# Fitting a minibinder to a HepT-like protein

The surface covered by this binder was a largely helical face of a HepT-like domain-containing protein from Desulfobacteraceae. Leucines and methionines lined its middle, while charged side chains and a loop bearing aromatic residues formed its edges.

Target sequence: MSGKDSFLEDERKNIEKAVIMIEGLTEKTDLSKYEVIALGTLLQNIYTGIEGIIRYQLQNMGVRLQKDENWHKNLLMKSREHGIISDAQFEGLLELLLFRHMHMHGYGFMLDETRLRELAAPVPDLCKGFLKNQNK

Starting binder, 67 residues: MSKEEELRLLKIFKEQLEANDFKSVPEAFKWLDETMEIVKSKGSYSNEFAQELMKIFMAALRKGVLN

Co-folded model of the target and the binder:
């Protein structure tokens, strides 16, 4: 129980810090190339943090999670099925998953600033809504 | 690949995606990975090509998985 609480609190804090940094970057008129890279990294870190919390929640509900090639995709589908995330959150997380997938496989090395801003725009509200639901 | 070839491929992939009715997220990503294997076999491609493919793929994914 104490290790469980520590893990969730640490992940929540990491997501909250990433949201603050994203908000700070997206308020700027122009981003340097280093800031564009940072924005992409922050979006990937948010997805990873949310995924970790979802996995922990599903495991606590007794949902079996098999680690195969489809693990990340099945995790999101199962989380929606079990009411951990809303349809709107599911759609937003799918977009982040696709971004992460394209990046990791080298299919689209760099999204430009415009595309990263588009991806980032709904993320603060998505995260705040997700973290609020975790108190239920 | 030339810009013209990229646009031709995007038109083909858009038509395939519009005809698809993906029933799961894994099914959709399998299509994407197989498609990217084909694309990579044809040579280099621009970031604009990859970004546009992302857009049309996400639209098809939303249509299939959310409905």
């Amino acid at each position: 129980m104490s290790g469980k609480d520590s893990f969730l609190e640490d992940e929540r804090k990491n997501i909250e810090k990433a949201v603050i940094m994203i908000e700070g970057l997206t308020e700027k008129t122009d981003l340097s190339k280093y800031e564009v890279i940072a924005l992409g990294t922050l979006l990937q870190n948010i997805y990873t943090g949310i995924e970790g919390i979802i996995r922990y929640q599903l495991q606590n509900m007794g949902v079996r999670l098999q680690k195969d090639e489809n693990w990340h995709k099945n995790l999101l589908m199962k989380s929606r099925e079990h009411g951990i995330i809303s349809d709107a959150q599911f759609e937003g997380l799918l977009e982040l998953l696709l971004f992460r997938h394209m990046h990791m496989h080298g299919y689209g090395f760099m999204l430009d600033e415009t595309r990263l801003r588009e991806l980032a725009a709904p993320v603060p509200d998505l995260c705040k809504g997700f973290l609020k639901n975790q108190n239920k | 690949m030339s810009k013209e070839e990229e646009l031709r491929l995007l038109k083909i992939f858009k038509e395939q995606l519009e005809a698809n009715d993906f029933k799961s997220v894994p099914e959709a990503f399998k299509w994407l990975d197989e498609t990217m294997e084909i694309v990579k076999s044809k040579g280099s491609y621009s970031n604009e090509f990859a970004q546009e493919l992302m857009k049309i793929f996400m639209a098809a994914l939303r249509k299939g998985v959310l409905n």

All structures and binding outcomes here were predictions, with no affinity measurements behind them. Each candidate carried two replacements and was compared with the parent sequence, the best design up to that point. Replaced residues belong to the binder, and the residues they touched belong to the target.

## Helices 2 and 3 against the target face

The first candidate combined Q51->N and M54->W in helix 3. Q51 had rested against the target's L111, and M54 against L98, F99 and M102. Predicted affinity rose, and both replacements were carried forward. W54 kept the methionine's partners, reached R115 and L119, and hydrogen-bonded to E95, while N51 lay against R115. Tryptophan offers a broad nonpolar ring with one hydrogen-bond donor, which plausibly suited a hydrophobic patch bordered by a glutamate, although its effect was not separated from that of N51.

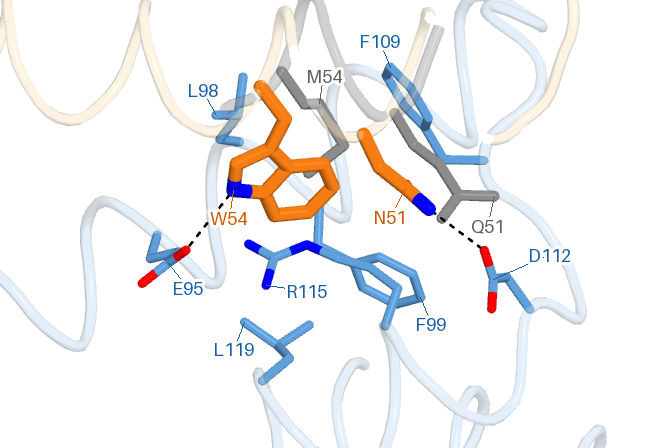
M54->W and Q51->N near target E95, L98, F99 and R115, with old side chains in gray, new ones in orange and target residues in blue. These views use one predicted model apiece and draw its polar contacts as dashes; only those that persist from model to model count as bonds in the text.

Next came V25->D and K55->A. V25, in helix 2, had packed against K73, M77 and L94, whereas K55, in helix 3, only grazed E118. The candidate came out far behind in the prediction, and the model could not place it reliably. The cost of burying a carboxylate beside methionine and leucine was one possible cause.

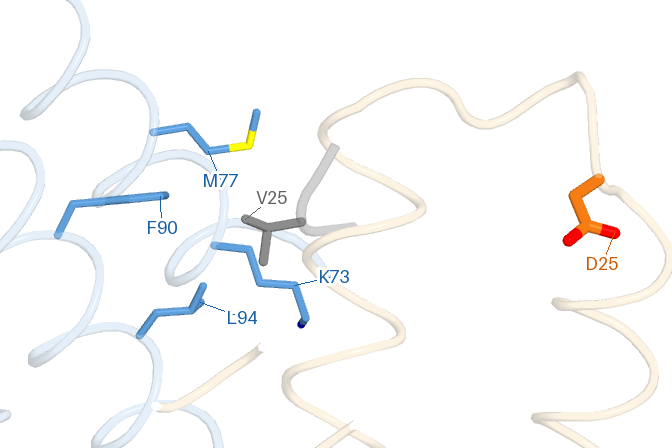
V25->D laid onto the earlier design's pose, near target K73, M77, F90 and L94.

N47->H and N51->Q altered the start of helix 3, where N47 brushed D112 and N51 leaned on R115. This was a much poorer predicted binder. H47 remained marginal, and Q51 formed hydrogen bonds to D112 and the M110 backbone as the binder shifted. The longer amide may have favored a different seating, but the contacts did not explain so large a loss.

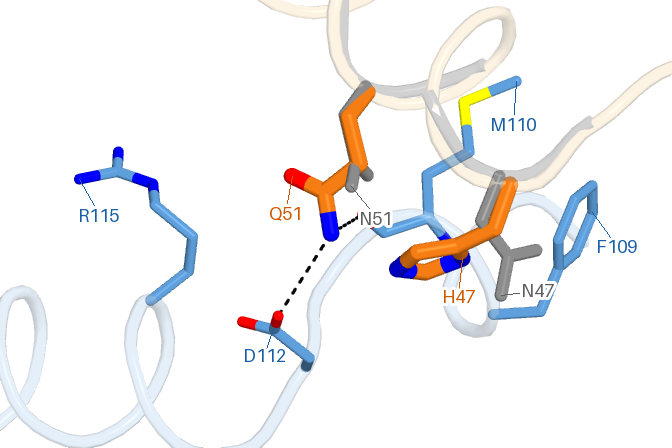
N51->Q and N47->H near target M110, D112 and R115, with the old binder laid onto the new pose.

V25->A and W54->N shrank both the valine against K73, M77 and L94 and the tryptophan spanning the patch from E95 to L119. Predicted affinity fell steeply. In a different pose, A25 scarcely reached N70 and H101, and N54 packed only on M110. Removing so much nonpolar surface from both helices probably left too little to hold the original arrangement.

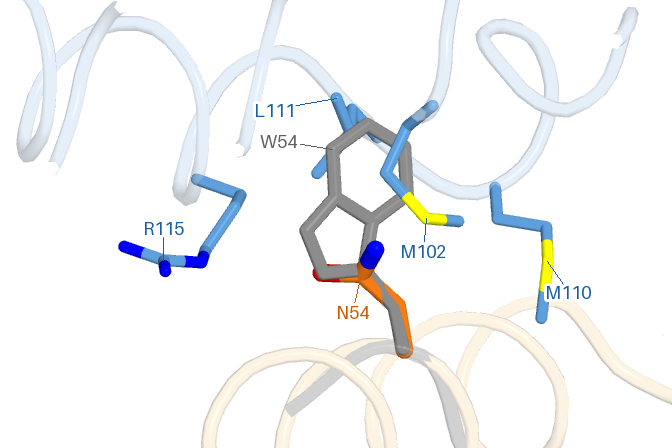
W54->N near target M102, M110, L111 and R115, with the old binder laid onto the new pose.

L32->F and K55->R enlarged two residues with little contact: L32 in helix 2 had just reached L98 and H101, and K55 had just reached E118. The result was far inferior by the score. F32 packed on M102, Y107 and M110 in a shifted pose, and R55 found no lasting partner. The ring may have been too bulky for the existing fit, so that its new contacts came at the expense of others.

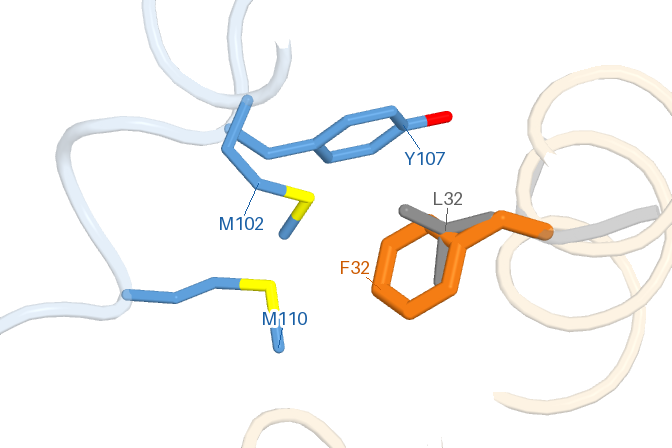
L32->F near target M102, Y107 and M110, with the old binder laid onto the new pose.

## Position 29 and the far end of helix 3

F29->A was paired with R62->K. The F29 ring, in helix 2, had lain among K73, L94, L97, L98 and H101, and R62, in helix 3, had formed a salt bridge with E91. By the model, this candidate was much less likely to bind, and no dependable pose emerged. Since lysine preserved the positive charge, the space left by the missing ring was the likelier cause.

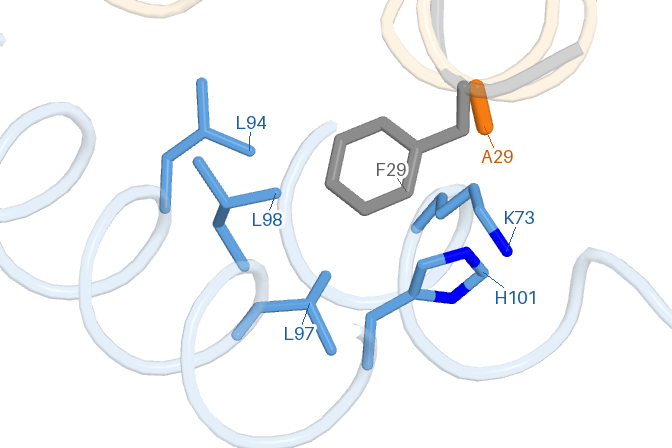
F29->A laid onto the earlier design's pose, near target K73, L94, L97, L98 and H101.

R62->M and L66->A removed the charge facing E91 and trimmed a leucine that packed on F90 and E91 and bonded to R80 through its backbone. The pair came out far behind in the prediction. The binder shifted, with M62 lying against E91, L94 and L98 and A66 barely reaching R80 and F90. The new packing apparently did not make up for the lost salt bridge and leucine.

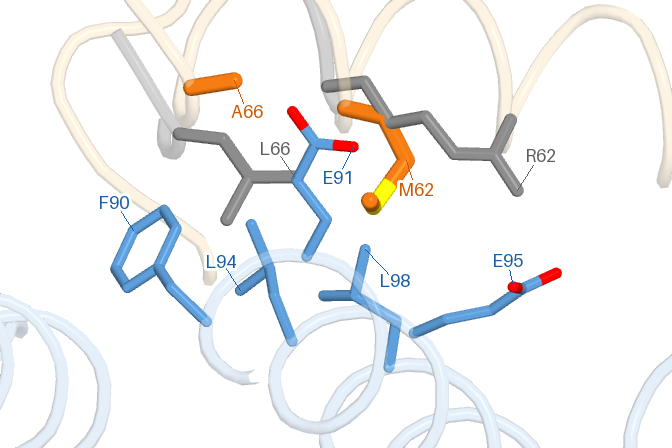
R62->M and L66->A near target F90, E91, L94 and L98, with the old binder laid onto the new pose.

F29->L and R62->E again changed the ring beside L97 and L98 and the arginine paired with E91. Predicted affinity dropped sharply, and the binder's position was left uncertain. A glutamate would be expected to repel E91, while leucine would fill less of the space around the former ring.

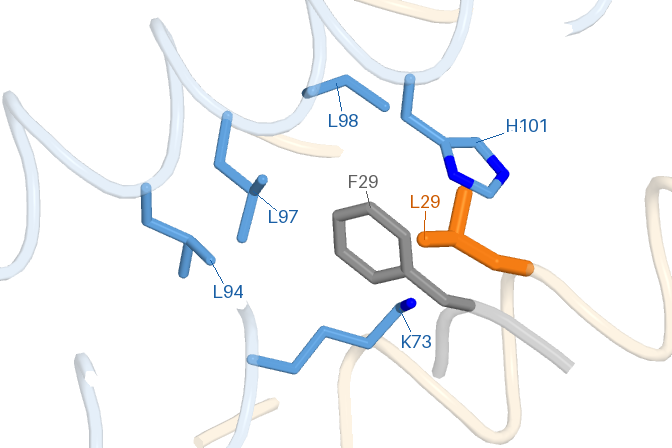
F29->L laid onto the earlier design's pose, near target K73, L94, L97, L98 and H101.

At the tip of helix 3, V65->D and L66->W replaced two residues that packed on F90 and made backbone hydrogen bonds to R80. The candidate was a far poorer predicted binder. It docked differently, with W66 against K73 and L98 and D65 lacking any stable contact. A charge and a bulky ring together probably fitted badly where two aliphatic side chains had met F90.

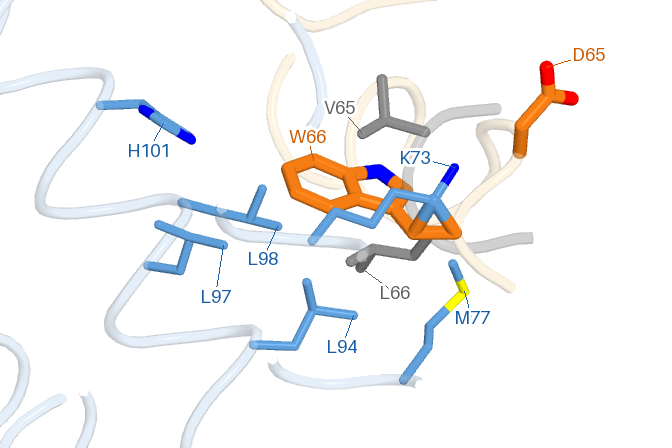
L66->W and V65->D near target K73, M77, L94 and L98, with the old binder laid onto the new pose.

F29->L, replacing the ring among K73, L94, L97, L98 and H101, was then combined with L61->I, at a helix 3 residue that touched L94. This candidate was inferior by the score. L29 kept K73, L98 and H101 but lost L94 and L97. I61 added L98, and the hydrogen bond from binder W54 to E95 disappeared. Leucine seemed an incomplete substitute for the ring, yet it allowed a defined pose here, suggesting that R62->E had contributed to the earlier, larger loss.

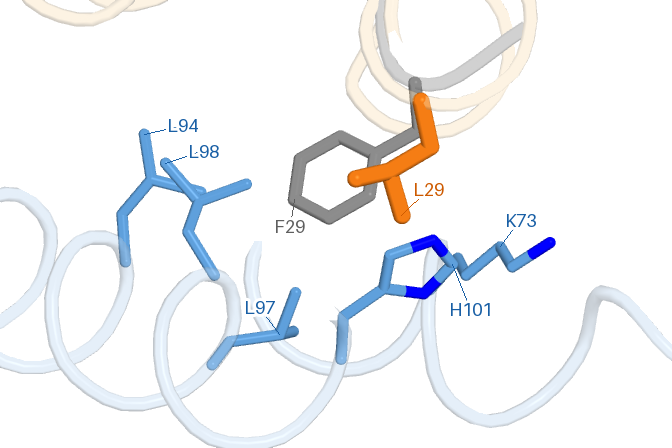
F29->L near target K73, L94, L97, L98 and H101.

## The middle of the face and its edges

D33->M and F57->V changed a helix 2 aspartate that hydrogen-bonded to H101 and Y107 and a helix 3 phenylalanine that covered L98. The model made binding much less likely. In a shifted pose, M33 only skimmed Y107 and V57 lay against M102. Methionine could not reproduce the carboxylate's hydrogen bonds and valine offered less surface, so either could have contributed.

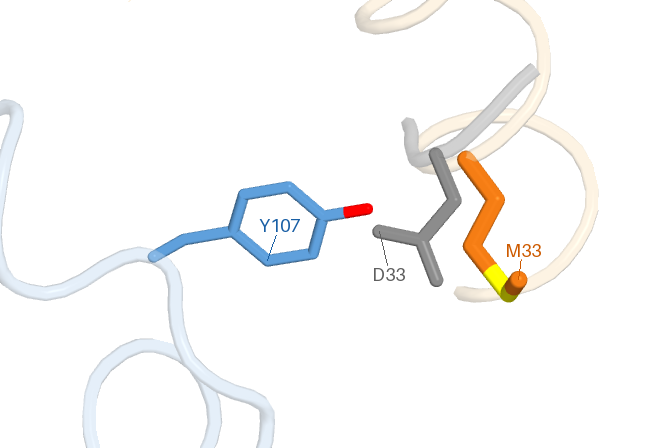
D33->M near target Y107, with the old binder laid onto the new pose.

F29->M and R62->Y put a flexible chain in place of the ring beside L97 and L98, and a neutral ring in place of the arginine at E91. Predicted affinity fell a long way. The binder took another pose, with M29 against H101, M102, H105 and Y107. Y62 hydrogen-bonded to E91 and packed on L94 and L98, but these contacts apparently could not stand in for the original ring and charge pair.

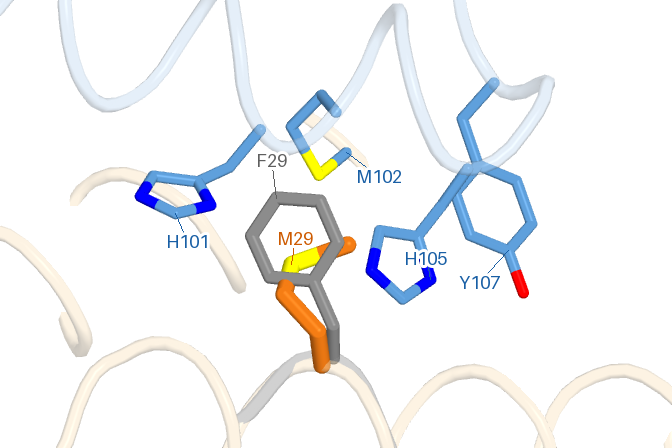
F29->M near target H101, M102, H105 and Y107, with the old binder laid onto the new pose.

L32->I and T35->S both lay in helix 2. L32 had made only glancing contact with L98 and H101, and T35 had no regular partner. The candidate came out far ahead in the prediction and became the parent sequence. I32 remained marginal, now also near M102, and S35 still had no steady contact. The binder shifted, however: its P26 met E69, its M36 met M102 and its Y45 met F109, while its V25 left K73, M77 and L94. The replacements' own contacts did not explain the gain, which may have come from a change in how helix 2 sat within the binder.

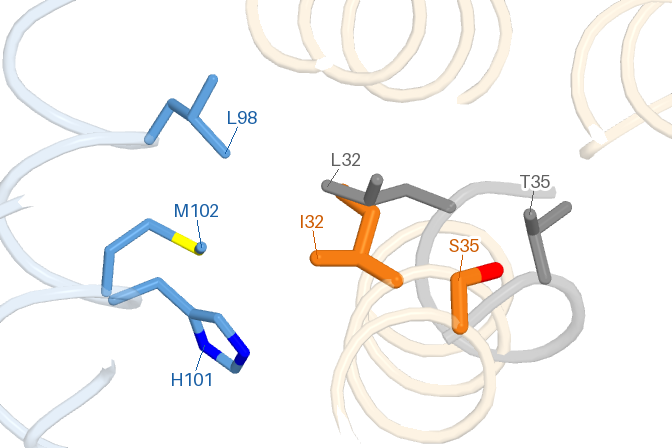
L32->I and T35->S near target L98, H101 and M102.

V65->K and N67->S altered the binder's C-terminal end. In the new parent, V65 packed on M77, F90 and L94, and the N67 backbone bonded to K73. Predicted affinity fell. K65 kept F90 and formed a salt bridge with E91 but gave up the other two partners. S67 lost its contact, and binder L66 left M77. The added charge pair seemed to be worth less than the packing and hydrogen bond it displaced.

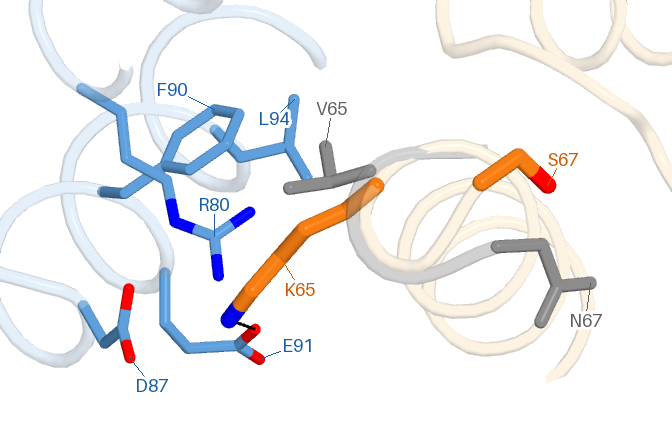
V65->K and N67->S near target R80, F90, E91 and L94, with the old binder laid onto the new pose.

V25->S and K40->R affected opposite ends of helix 2, where V25 now touched H72 and K40 touched Y107. This was a much poorer predicted binder. S25 made no persistent contact, R40 packed on F109, and binder F29 lost L98. Every candidate that replaced V25 had fared badly, consistent with a need for its branched nonpolar side chain, though each carried a second change.

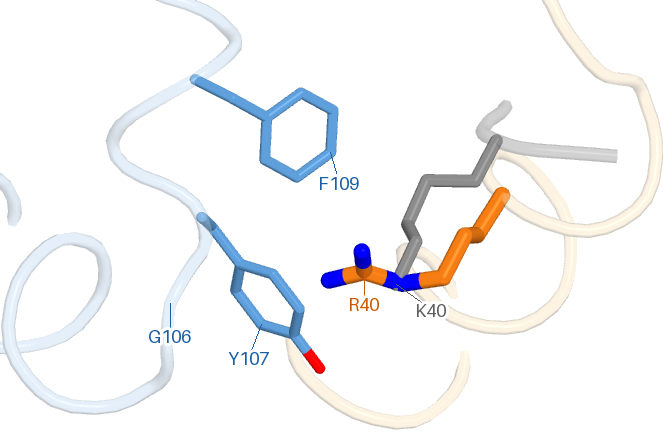
K40->R near target G106, Y107 and F109.

Y45->R replaced a loop residue resting on F109, and L53->F a helix 3 residue with no settled contact. The prediction was about level with the parent sequence, which was retained. R45 kept F109, bonded to its backbone and formed a salt bridge with D112, while F53 reached M110. At this edge, the cost of stripping water from charged groups may have offset the added interactions.

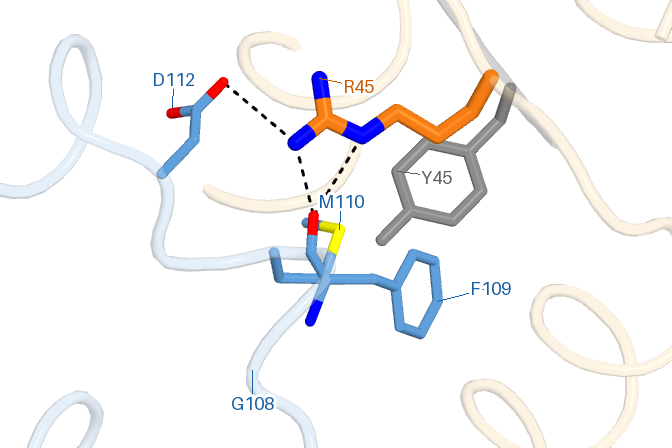
Y45->R near target G108, F109, M110 and D112.

A19->K changed a helix 1 residue with no steady target contact, and N51->R replaced an asparagine now hydrogen-bonded to R115. Predicted affinity was essentially unchanged, and neither was kept. K19 found no partner. R51 formed a salt bridge with E118 but also lay against the positive R115, so attraction and repulsion may have roughly cancelled.

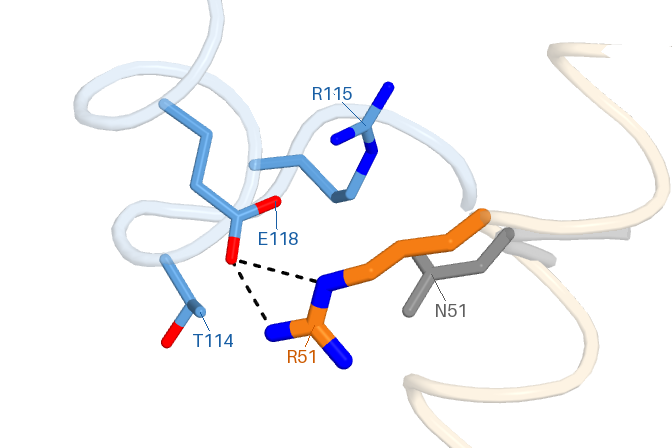
N51->R near target T114, R115 and E118.

D33->I and N51->Q replaced the residues bonded to H101 and Y107 and to R115, respectively. The candidate was far inferior by the score. I33 hardly touched Y107, Q51 bonded to the backbones of M110 and D112, and binder W54 lost L119. Both nonpolar replacements of D33 had now accompanied large losses, as had both returns to Q51, so the blame could not be assigned to either alone.

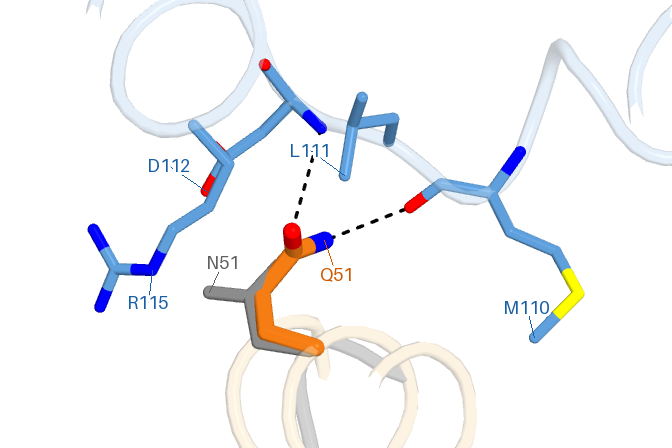
N51->Q near target M110, L111, D112 and R115, with the old binder laid onto the new pose.

F29->Y and F57->G changed two rings, the first against L97, L98 and H101 and the second against L98 and M102. Binding became much less likely, by the model. In a shifted pose, Y29 hydrogen-bonded to H101 and packed on H105, away from the leucines, and G57 barely met M102. The hydroxyl may have drawn the ring toward polar partners, while glycine removed packing and probably weakened helix 3.

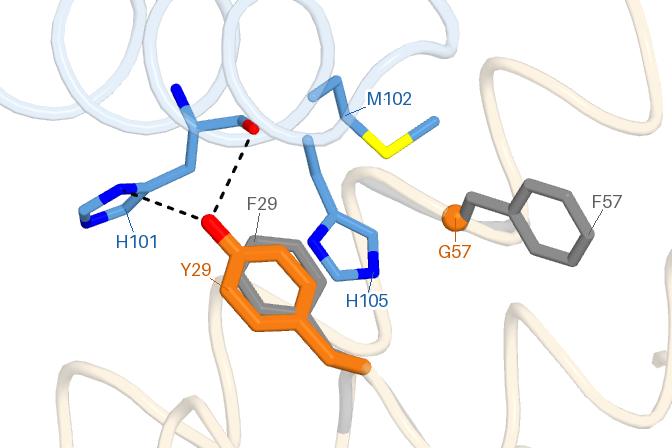
F29->Y and F57->G near target H101, M102 and H105, with the old binder laid onto the new pose.

## The interface as a whole

The best design carried L32->I, T35->S, Q51->N and M54->W. It was a far better predicted binder than the starting design, and its interface was modelled with confidence.

Final binder: MSKEEELRLLKIFKEQLEANDFKSVPEAFKWIDESMEIVKSKGSYSNEFANELWKIFMAALRKGVLN

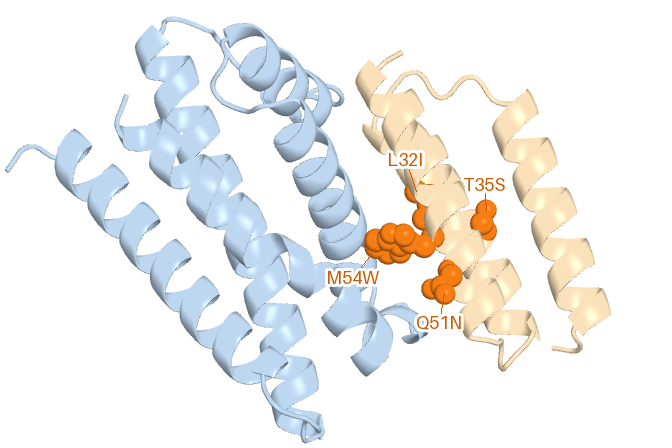
The whole final complex, with the target in pale blue, the binder in pale orange and side chains that differ from the start as orange spheres.

The predictions favored broad nonpolar cover over the target's L94, L97, L98 and M102, supplied by the binder's F29, W54, F57, M58 and L61. Tryptophan at 54 also reached F99 and L119 and bonded to E95. Binder V25 covered H72, V65 and L66 covered M77, and M36 and Y45 met F109. Around this core, the favored polar residues were D33 for the target's H101 and Y107, N51 for R115 and R62 for E91. Isoleucine at 32 with serine at 35 was strongly favored, probably for indirect reasons.

Because replacements came in pairs, preferences at single positions remained inferences. The predictions argued against shrinking the aromatic side chains at 29, 54 and 57, adding bulk at 32, placing polar or charged residues at 25 and 65, making 33 nonpolar, and removing or reversing the charge at 62. Additional salt bridges at the edge brought no predicted gain.